# Tuning a nanobody against ribosomal protein uL23

The target was large ribosomal subunit protein uL23 from the Terrabacteria group, or possibly one domain of it: MEARDILKRPVITELSSEQMAEQKYTFEVDTRANKTEVKNAVETIFGVKVEKVNIMNYKGKKKRVGRYTGLTNKRRKAVVTLAEGEIELFEM

The starting binder was this nanobody (VHH): QVQLVESGGGLVQAGGSLRLSCAASESISSFFVVGWFRQAPGPEREFVATISLVFDRTYYRNSVKGRFTISRDNAKNTVYLQMNNMKPEDTAVYYCAAGLRYPISRPEKFDYWGQGTQVTVSS

Predicted structure:
């Protein structure tokens, strides 16, 4: 799985924005990605050194559409803590 | 050796439109980011617009939001900057840039640069 296939998008919330000051960055990642793949992808794409990766899994929510009931899509997020460097996630 | 060639510059009246093209010598999907910077008289190249090929997102300098649009055509290895409602302050040499790292707006972080194309907006 290529590095750019692992990171889907940055997650920008009030919490994740505060965490950037602590060199922690949150990404939505491929649901099959493990910690090692996320670490390697972030280091490759951004040219930084990753200290650790925490993975969070989100189940889909129940949703009714007409007579059909199903789950929304699963999501996987990773909080990446940098040992070295910084990441620019929006324009200045 | 990567080459970026800009075209589409020229003279336009205020309020007019112009479309810049940046042709790459290899697939633009080889880069993490491609975009446009400009330089008016002065030492610094100013961020205009970039497209992240990692996150498929566009970024714009505030003064051009709503007027300029960056886009790409992977089949032609080309990135475009559509410039509408142009103003005299848009007058500059416009540079195409590409990165193998993920910079958004910092010119010193981009790896490859074109030679530039002059854009002049007359009042």
């Amino acid at each position: 799985m290529e590095a750019r296939d692992i990171l889907k998008r940055p997650v920008i919330t009030e919490l994740s924005s505060e965490q950037m000051a602590e060199q922690k960055y949150t990404f939505e990642v491929d649901t099959r990605a493990n910690k090692t793949e996320v670490k390697n992808a972030v280091e490759t794409i951004f040219g930084v050194k990753v200290e650790k990766v925490n993975i969070m899994n989100y189940k889909g929510k129940k949703k009714r559409v007409g007579r059909y009931t199903g789950l929304t899509n699963k999501r996987r997020k990773a909080v990446v803590t940098l040992a070295e460097g910084e990441i620019e996630l929006f324009e200045m | 050796q990567v080459q970026l060639v800009e075209s589409g510059g020229g003279l336009v009246q205020a309020g007019g439109s112009l479309r810049l093209s940046c042709a790459a010598s290899e697939s633009i999907s080889s880069f993490f980011v491609v975009g446009w910077f400009r330089q008016a008289p002065g030492p610094e190249r100013e961020f205009v617009a970039t497209i992240s090929l990692v996150f498929d997102r566009t970024y714009y300098r505030n003064s051009v939001k709503g007027r300029f649009t960056i886009s790409r055509d992977n089949a032609k290895n080309t990135v475009y900057l559509q410039m509408n409602n142009m103003k005299p302050e848009d007058t500059a040499v416009y540079y195409c840039a590409a990165g193998l790292r993920y910079p958004i707006s910092r010119p010193e972080k981009f790896d490859y640069w074109g030679q530039g194309t002059q854009v002049t907006v007359s009042s």

The site took in helical residues Arg4, Thr44, Ile45 and Phe46, strand residues Lys8 to Pro10 and Phe27, and loop residues Leu7, Gly47, Glu86 and Glu88 to Met92. It thus offered nonpolar side chains, a basic stretch near the N terminus and an acidic C-terminal tail.

All structures were computed, and effects on binding were judged by a model's score for the interface, not measured. Each step was compared with the parent, the best design up to that point. Numbering is sequential along each chain and follows no antibody scheme.

## Step 1: p.Pro103Thr

This change replaced a proline in the binder's CDR3. The starting design could not be placed reliably on the target, so Pro103 had no contacts to assign. The variant was predicted to bind far more tightly and became the parent.

It had a defined pose, with Thr103 hydrogen-bonded to the target's Glu88. Threonine supplies a hydroxyl suited to a carboxylate and lifts proline's restraint on the backbone; either could have helped CDR3 settle against the tail.

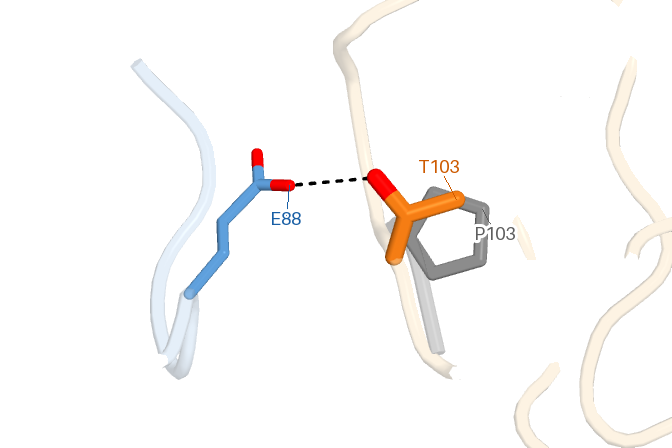
The p.Pro103Thr change beside Glu88, with the old side chain gray, the new one orange and the target blue. Only one of the repeated predictions is pictured each time, with dashes for its possible hydrogen bonds; the text counts only contacts that most of the models share.

## Step 2: p.Gly99Ala

The binder's Gly99, in CDR3, had no persistent contact with the target. Alanine there was inferior by the score, and the parent was kept.

Ala99 made no steady contact either, but the backbone of framework Tyr60 lost its hydrogen bond to the target's Glu91. The effect was probably indirect, perhaps because the loop needed glycine's small size or flexibility.

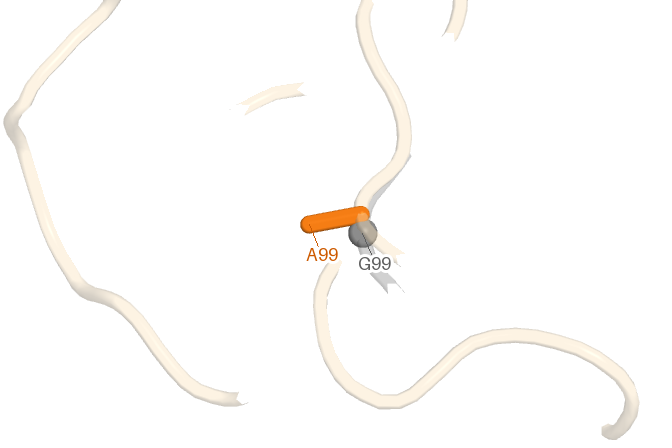
The p.Gly99Ala change, with no target residue near enough to draw.

## Step 3: p.Ser30Asn + p.Phe32Tyr + p.Phe110Tyr

In the binder's CDR1, Ser30 grazed the target's Arg4, while Phe32 lay against Arg4, Thr44 and Ile45. Phe110 in CDR3 had no stable contact. Predicted binding was essentially unchanged, so the parent stayed.

Asn30 still brushed Arg4, Tyr32 kept Arg4 and Ile45 but not Thr44, and Tyr110 remained uninvolved. These conservative changes appeared to be tolerated as a set.

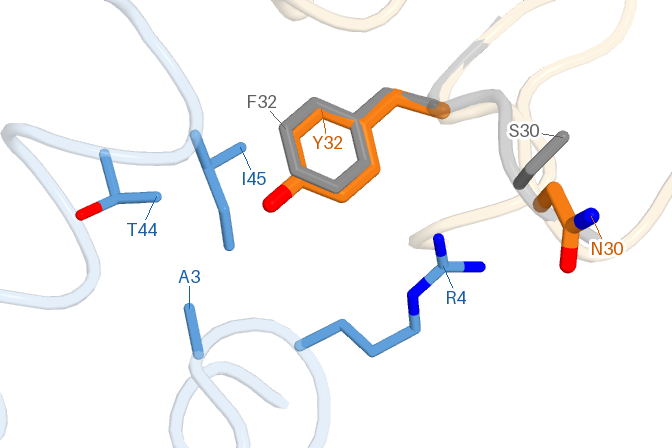
The p.Phe32Tyr and p.Ser30Asn changes near the target's Arg4, Thr44 and Ile45.

## Step 4: p.Ser30Asp + p.Phe32Tyr + p.Asp56Gly

The same two CDR1 residues, facing the target's Arg4 and, for Phe32, also Thr44 and Ile45, were changed along with Asp56, a CDR2 residue without lasting contacts. This combination was predicted to bind much more weakly and was dropped.

Asp30 did not engage Arg4 despite the opposite charge, Tyr32 retained only Ile45, and the binder's Tyr60 lost its bond to Glu91. Since Tyr32 had been tolerated in step 3, suspicion fell on Asp30, Gly56 or the combination.

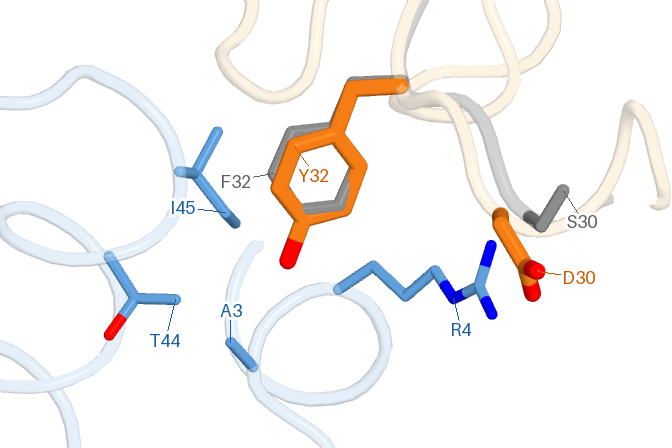
The p.Phe32Tyr and p.Ser30Asp changes with the target's Arg4, Thr44 and Ile45.

## Step 5: p.Phe31Trp + p.Arg101Ser + p.Ile104His

The binder's Phe31 skimmed the target's Arg4, and Arg101 rested on Gly47. Ile104 lay along Glu88, Leu89, Phe90 and Glu91, with a backbone hydrogen bond to Glu88. By the score the variant was far inferior, and it was discarded.

No reliable pose remained. Putting polar histidine where isoleucine had covered so much of the tail was a plausible cause, though none of the three changes was isolated.

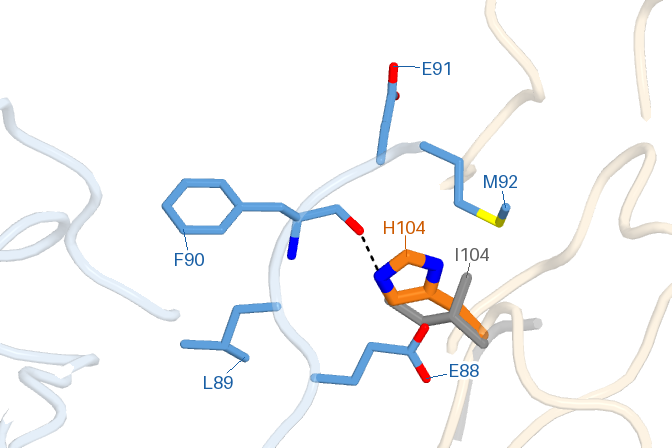
The p.Ile104His change beside the target's Glu88 to Met92.

## Step 6: p.Phe32Glu + p.Arg57Ile + p.Ser105Thr

Phe32 covered the target's Arg4, Thr44 and Ile45, and Arg57 in CDR2 just reached Pro10. Ser105 in CDR3 bonded to Glu88 through both backbone and side chain. Predicted binding weakened sharply, leaving the parent in place.

Glu32 touched only Ile45. Ile57 settled on Pro10, and Thr105 kept both bonds while adding Phe90. The binder's Tyr59 gained Phe90 and Tyr102 gained Glu88, but Phe47, Tyr59 and Tyr60 all lost Glu91. The missing ring at 32 and the rearranged grip on the tail may have outweighed the gains.

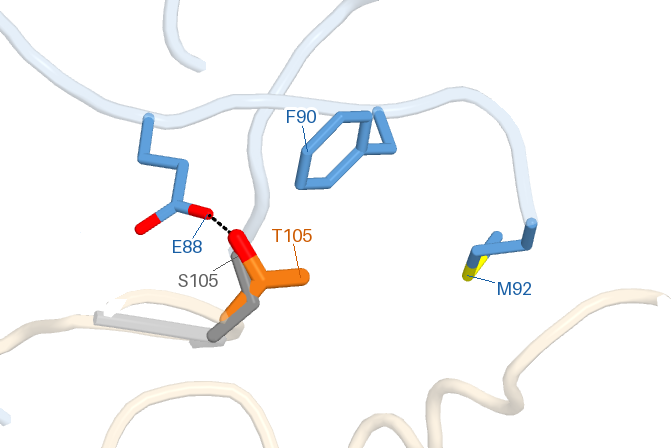
The p.Ser105Thr change with the target's Glu88, Phe90 and Met92.

## Step 7: p.Val54Thr

Val54 in CDR2 sat against the target's Ile45. With threonine, the nanobody was predicted to bind more weakly, and valine was retained.

Thr54 only brushed Arg4 and Ile45, and the neighbouring Phe55 lost the target's Phe27. Threonine has nearly the shape of valine with a hydroxyl for one methyl, so this spot seemed to want nonpolar surface.

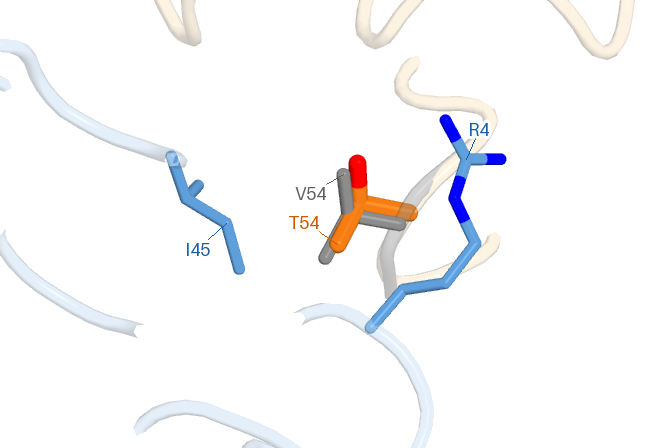
The p.Val54Thr change near the target's Arg4 and Ile45.

## Step 8: p.Arg101Lys

Arg101 in CDR3 leaned on the target's Gly47. Lysine came out about level by the score and was not adopted.

Lys101 reached Phe46 as well as Gly47, and the backbone of the binder's Phe31 gained a hydrogen bond to Arg4. Either long basic side chain apparently served, and the extra contacts brought no clear benefit.

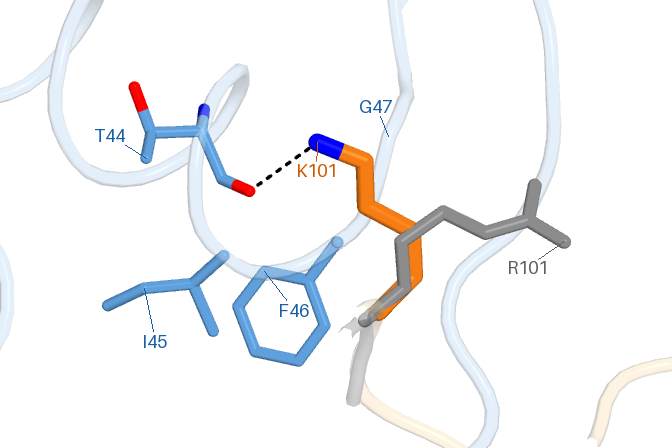
The p.Arg101Lys change alongside the target's Thr44 to Gly47.

## Step 9: p.Leu53Ala

Leu53 in CDR2 made only glancing contact with the target's Arg4. The alanine variant was inferior by the score and was set aside.

Ala53 kept that faint contact, but the target's Glu91 lost both its hydrogen bond with Tyr60 and its salt bridge with framework Lys65. Leucine may have supported the binder's own loops, so that trimming it was felt at a distance.

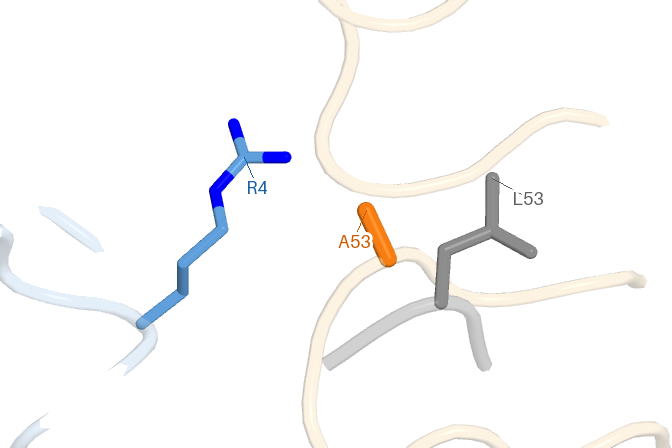
The p.Leu53Ala change and the target's Arg4.

## Step 10: p.Ser29Tyr + p.Phe55Trp + p.Arg57Ile

The backbone of Ser29 in CDR1 bonded to the target's Arg4, and Arg57 grazed Pro10. Phe55 in CDR2 nestled among Leu7, Lys8, Arg9, Pro10, Phe27 and Phe46. The variant was predicted to bind more weakly than the parent, which stood.

Tyr29 kept the backbone bond and Ile57 lay against Pro10. Trp55 kept the whole pocket and added hydrogen bonds to the Leu7 and Lys8 backbone. However, the binder's Val54 came off Ile45, and Arg106 no longer lay against Glu88. The larger ring may have nudged the binder, although the other changes could have contributed.

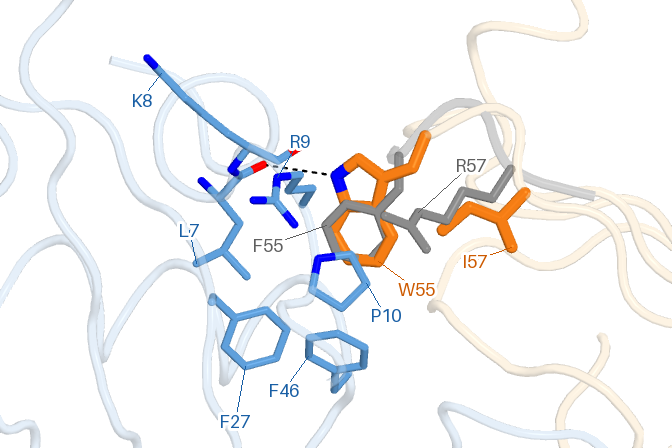
The p.Phe55Trp and p.Arg57Ile changes among the target's Leu7 to Pro10, Phe27 and Phe46.

## Step 11: p.Phe32Trp

Here the binder's Phe32, lying over Arg4, Thr44 and Ile45 of the target, was changed alone. Much weaker binding was predicted, and phenylalanine stayed.

Trp32 held Arg4 and Ile45 but lost Thr44. Tyrosine had done the same in step 3 without a net penalty, so the contacts did not explain the drop. The indole may simply have been too bulky.

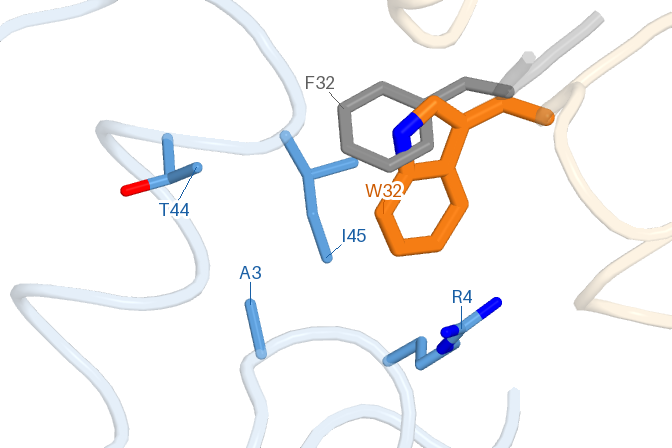
The p.Phe32Trp change against the target's Arg4, Thr44 and Ile45.

## Step 12: p.Phe32Tyr + p.Phe55His + p.Arg57Ile

These changes involved Phe32 on the target's Arg4, Thr44 and Ile45, Phe55 in the pocket by Phe27 and Phe46, and Arg57 at the edge of Pro10. The result was far inferior by the score and was not kept.

The model could no longer place the binder with confidence. Tyr32 and Ile57 had each appeared in docked variants, which pointed tentatively to His55, a smaller and more polar ring in a largely nonpolar pocket.

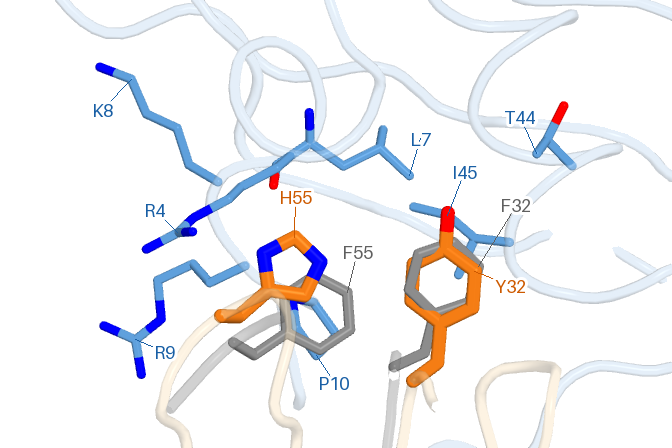
The p.Phe55His and p.Phe32Tyr changes with the target's Arg4, Leu7 to Pro10, Thr44 and Ile45.

## Step 13: p.Phe55Leu

The binder's Phe55, which contacted the target's Leu7 to Pro10, Phe27 and Phe46, was now changed by itself. The leucine variant was predicted to bind far more weakly, and the parent was retained.

Again the pose was uncertain. Leucine is hydrophobic too, so the pocket probably needed the breadth and flatness of an aromatic ring as well.

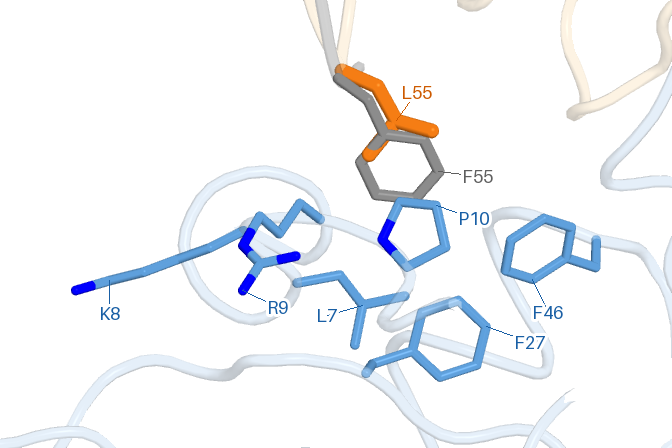
The p.Phe55Leu variant laid onto the parent's pose, with the target's Leu7 to Pro10, Phe27 and Phe46.

## Step 14: p.Phe55Tyr + p.Tyr102Arg + p.Thr103His

Phe55 filled its pocket, and Thr103 bonded to the target's Glu88. Tyr102 in CDR3 lay against Ile45 and Phe46, with a backbone-to-backbone hydrogen bond to Ile45. The score put this variant far below the parent, and it was dropped.

The binder docked differently: Tyr55 met Ala21, Arg102 brushed Glu86, and His103 bonded to Glu86 while resting on Glu88. Altering three anchors together probably undid the original fit, with no way to apportion the effect.

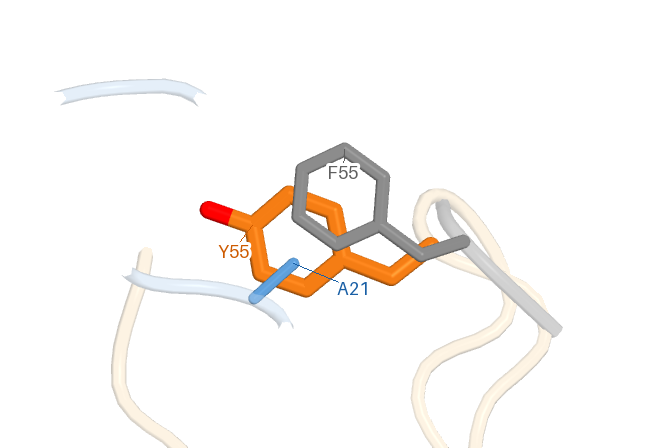
The p.Phe55Tyr change near the target's Ala21, with the old binder laid onto the new pose.

## Step 15: p.Leu53Phe + p.Tyr102Ala + p.Arg106Tyr

The binder's Leu53 skimmed Arg4, and Tyr102 held Ile45 and Phe46. Arg106 in CDR3 lay against the target's Glu88 and formed salt bridges with it and Glu86. Predicted binding was weaker, so the parent remained.

Phe53 had no steady contact, whereas Ala102 preserved the backbone bond and both neighbours. Tyr106 stayed on Glu88 without the salt bridges. The binder's Tyr59 gained Phe90 and Arg101 gained Phe46, but Phe47 and Tyr60 lost Glu91, and Ile104 lost Leu89. Removing a positive charge beside the acidic tail was one likely cost.

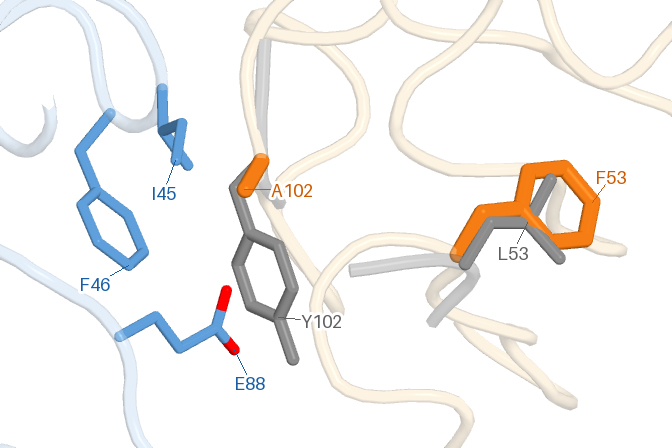
The p.Tyr102Ala and p.Leu53Phe changes, with the target's Ile45, Phe46 and Glu88.

## Step 16: p.Ser29Asp + p.Arg57Leu + p.Lys109Arg

Ser29 bonded to the target's Arg4 through its backbone, Arg57 grazed Pro10, and Lys109 in CDR3 had no persistent contact. The variant was predicted to bind more tightly and became the new parent.

Asp29 kept the backbone bond, and the binder's Phe31 added another to Arg4. Leu57 lay against Pro10, and Arg109 just reached Glu86. Each change made chemical sense: an acid near Arg4, a nonpolar group on proline and a longer-reaching base near the tail. None could be credited alone.

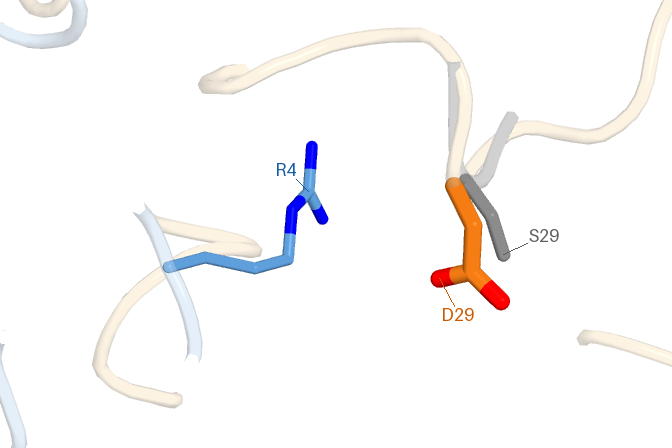
The p.Ser29Asp change beside the target's Arg4.

## Step 17: p.Asp29Lys + p.Phe55Ser + p.Tyr102His

In the new parent, Asp29 bonded to the target's Arg4, Phe55 occupied its pocket, and Tyr102 held Ile45 and Phe46. This trio was far inferior by the score and was discarded.

The pose shifted. Lys29 lost contact, Ser55 traded the pocket for a backbone bond to Arg4, and His102 kept only Phe46. The binder's Phe31 lost Arg4, its Phe32 slid from Arg4 and Thr44 toward Phe46 and Gly47, and its Phe47 picked up Phe90. Emptying the pocket was a likely cause, perhaps compounded by repulsion between Lys29 and Arg4.

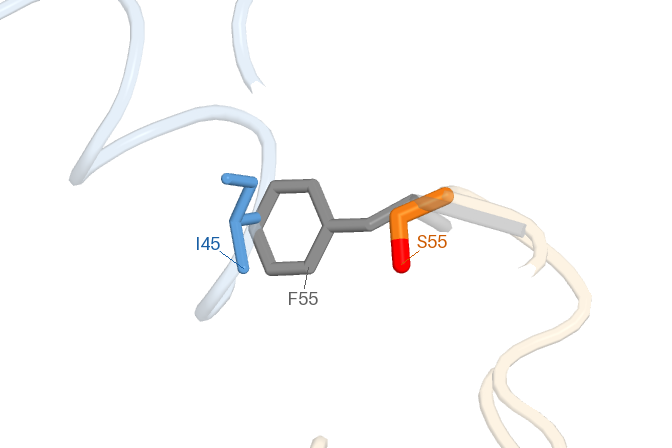
The p.Phe55Ser change near the target's Ile45, with the old binder laid onto the new pose.

## Step 18: p.Val54Lys

The binder's Val54 still rested on the target's Ile45. Lysine there was predicted to weaken binding greatly, and the parent was kept.

Lys54 instead lay against Arg4 and bonded to its backbone, and the binder's Ser30 also gained a bond to Arg4. Meanwhile Phe32 lost Thr44, and Phe55 lost Phe27 and Phe46. As with threonine, a polar group here seemed to unseat Phe55, and new hydrogen bonds did not compensate.

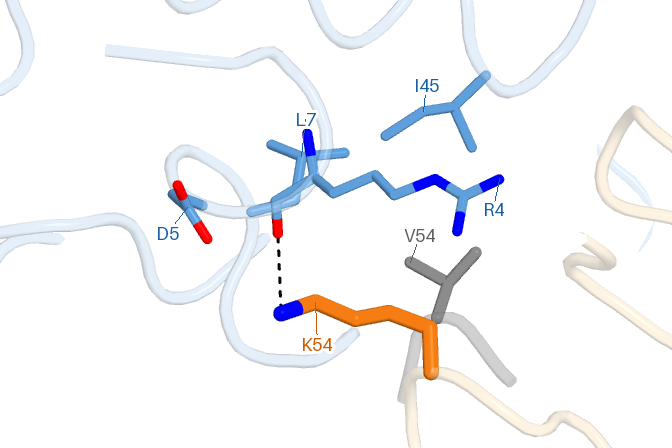
The p.Val54Lys change among the target's Arg4, Asp5, Leu7 and Ile45.

## Step 19: p.Phe55Leu

The change from step 13 was repeated on the newer parent, where Phe55 had the same six target neighbours. Once more, far weaker binding was predicted, and the change was not adopted.

This time a pose survived, with Leu55 touching only Pro10 and Phe46. The binder's Phe32 lost Thr44, Arg101 lost Gly47, and Tyr102 lost its backbone bond to Ile45. An underfilled pocket apparently loosened all three CDRs.

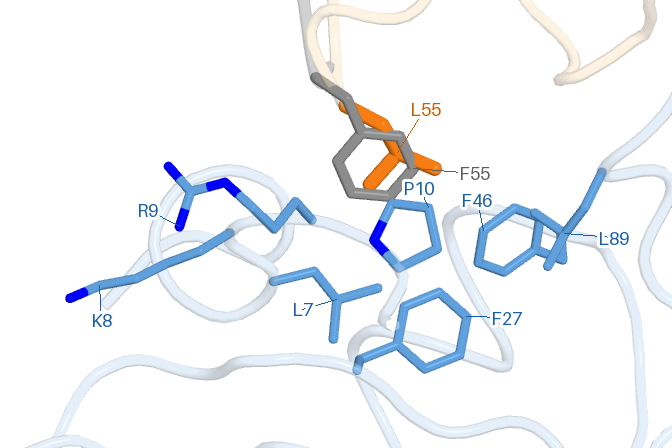
The p.Phe55Leu change with the target's Leu7 to Pro10, Phe27, Phe46 and Leu89.

## The resulting design

The best design came from step 16 and carried p.Ser29Asp + p.Arg57Leu + p.Pro103Thr + p.Lys109Arg. It had a confidently modelled interface and was predicted to bind far more tightly than the start.

Its sequence was: QVQLVESGGGLVQAGGSLRLSCAASESIDSFFVVGWFRQAPGPEREFVATISLVFDLTYYRNSVKGRFTISRDNAKNTVYLQMNNMKPEDTAVYYCAAGLRYTISRPERFDYWGQGTQVTVSS

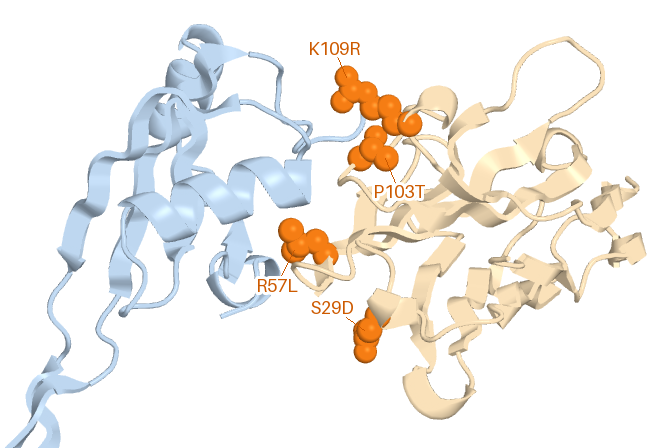
The final complex, with the target pale blue, the binder pale orange and side chains that differ from the start as orange spheres.

## What this target wants

The predictions favored phenylalanine at binder position 55, filling the pocket formed by the target's Leu7 to Pro10, Phe27 and Phe46. Beside it they favored nonpolar Val54 on Ile45 and a ring no larger than phenylalanine or tyrosine at 32. The binder's Tyr102 held Ile45 partly through its backbone, and either arginine or lysine served at 101.

Along the target's acidic tail, the favored pattern was hydroxyls at 103 and 105 for Glu88, hydrophobic Ile104, and positive Arg106 for Glu86 and Glu88, though only Thr103 was tested alone. The binder's Phe47, Tyr59, Tyr60 and Lys65 held Glu91, and every variant noted as losing the Tyr60 bond scored lower. Asp29, Leu57 and Arg109 were favored as a group.

The predictions argued against proline at 103, leucine or a small polar residue at 55, polar side chains at 54 and tryptophan at 32. They also disfavored alanine at Gly99 or Leu53, which seemed to shape the interface while hardly touching the target.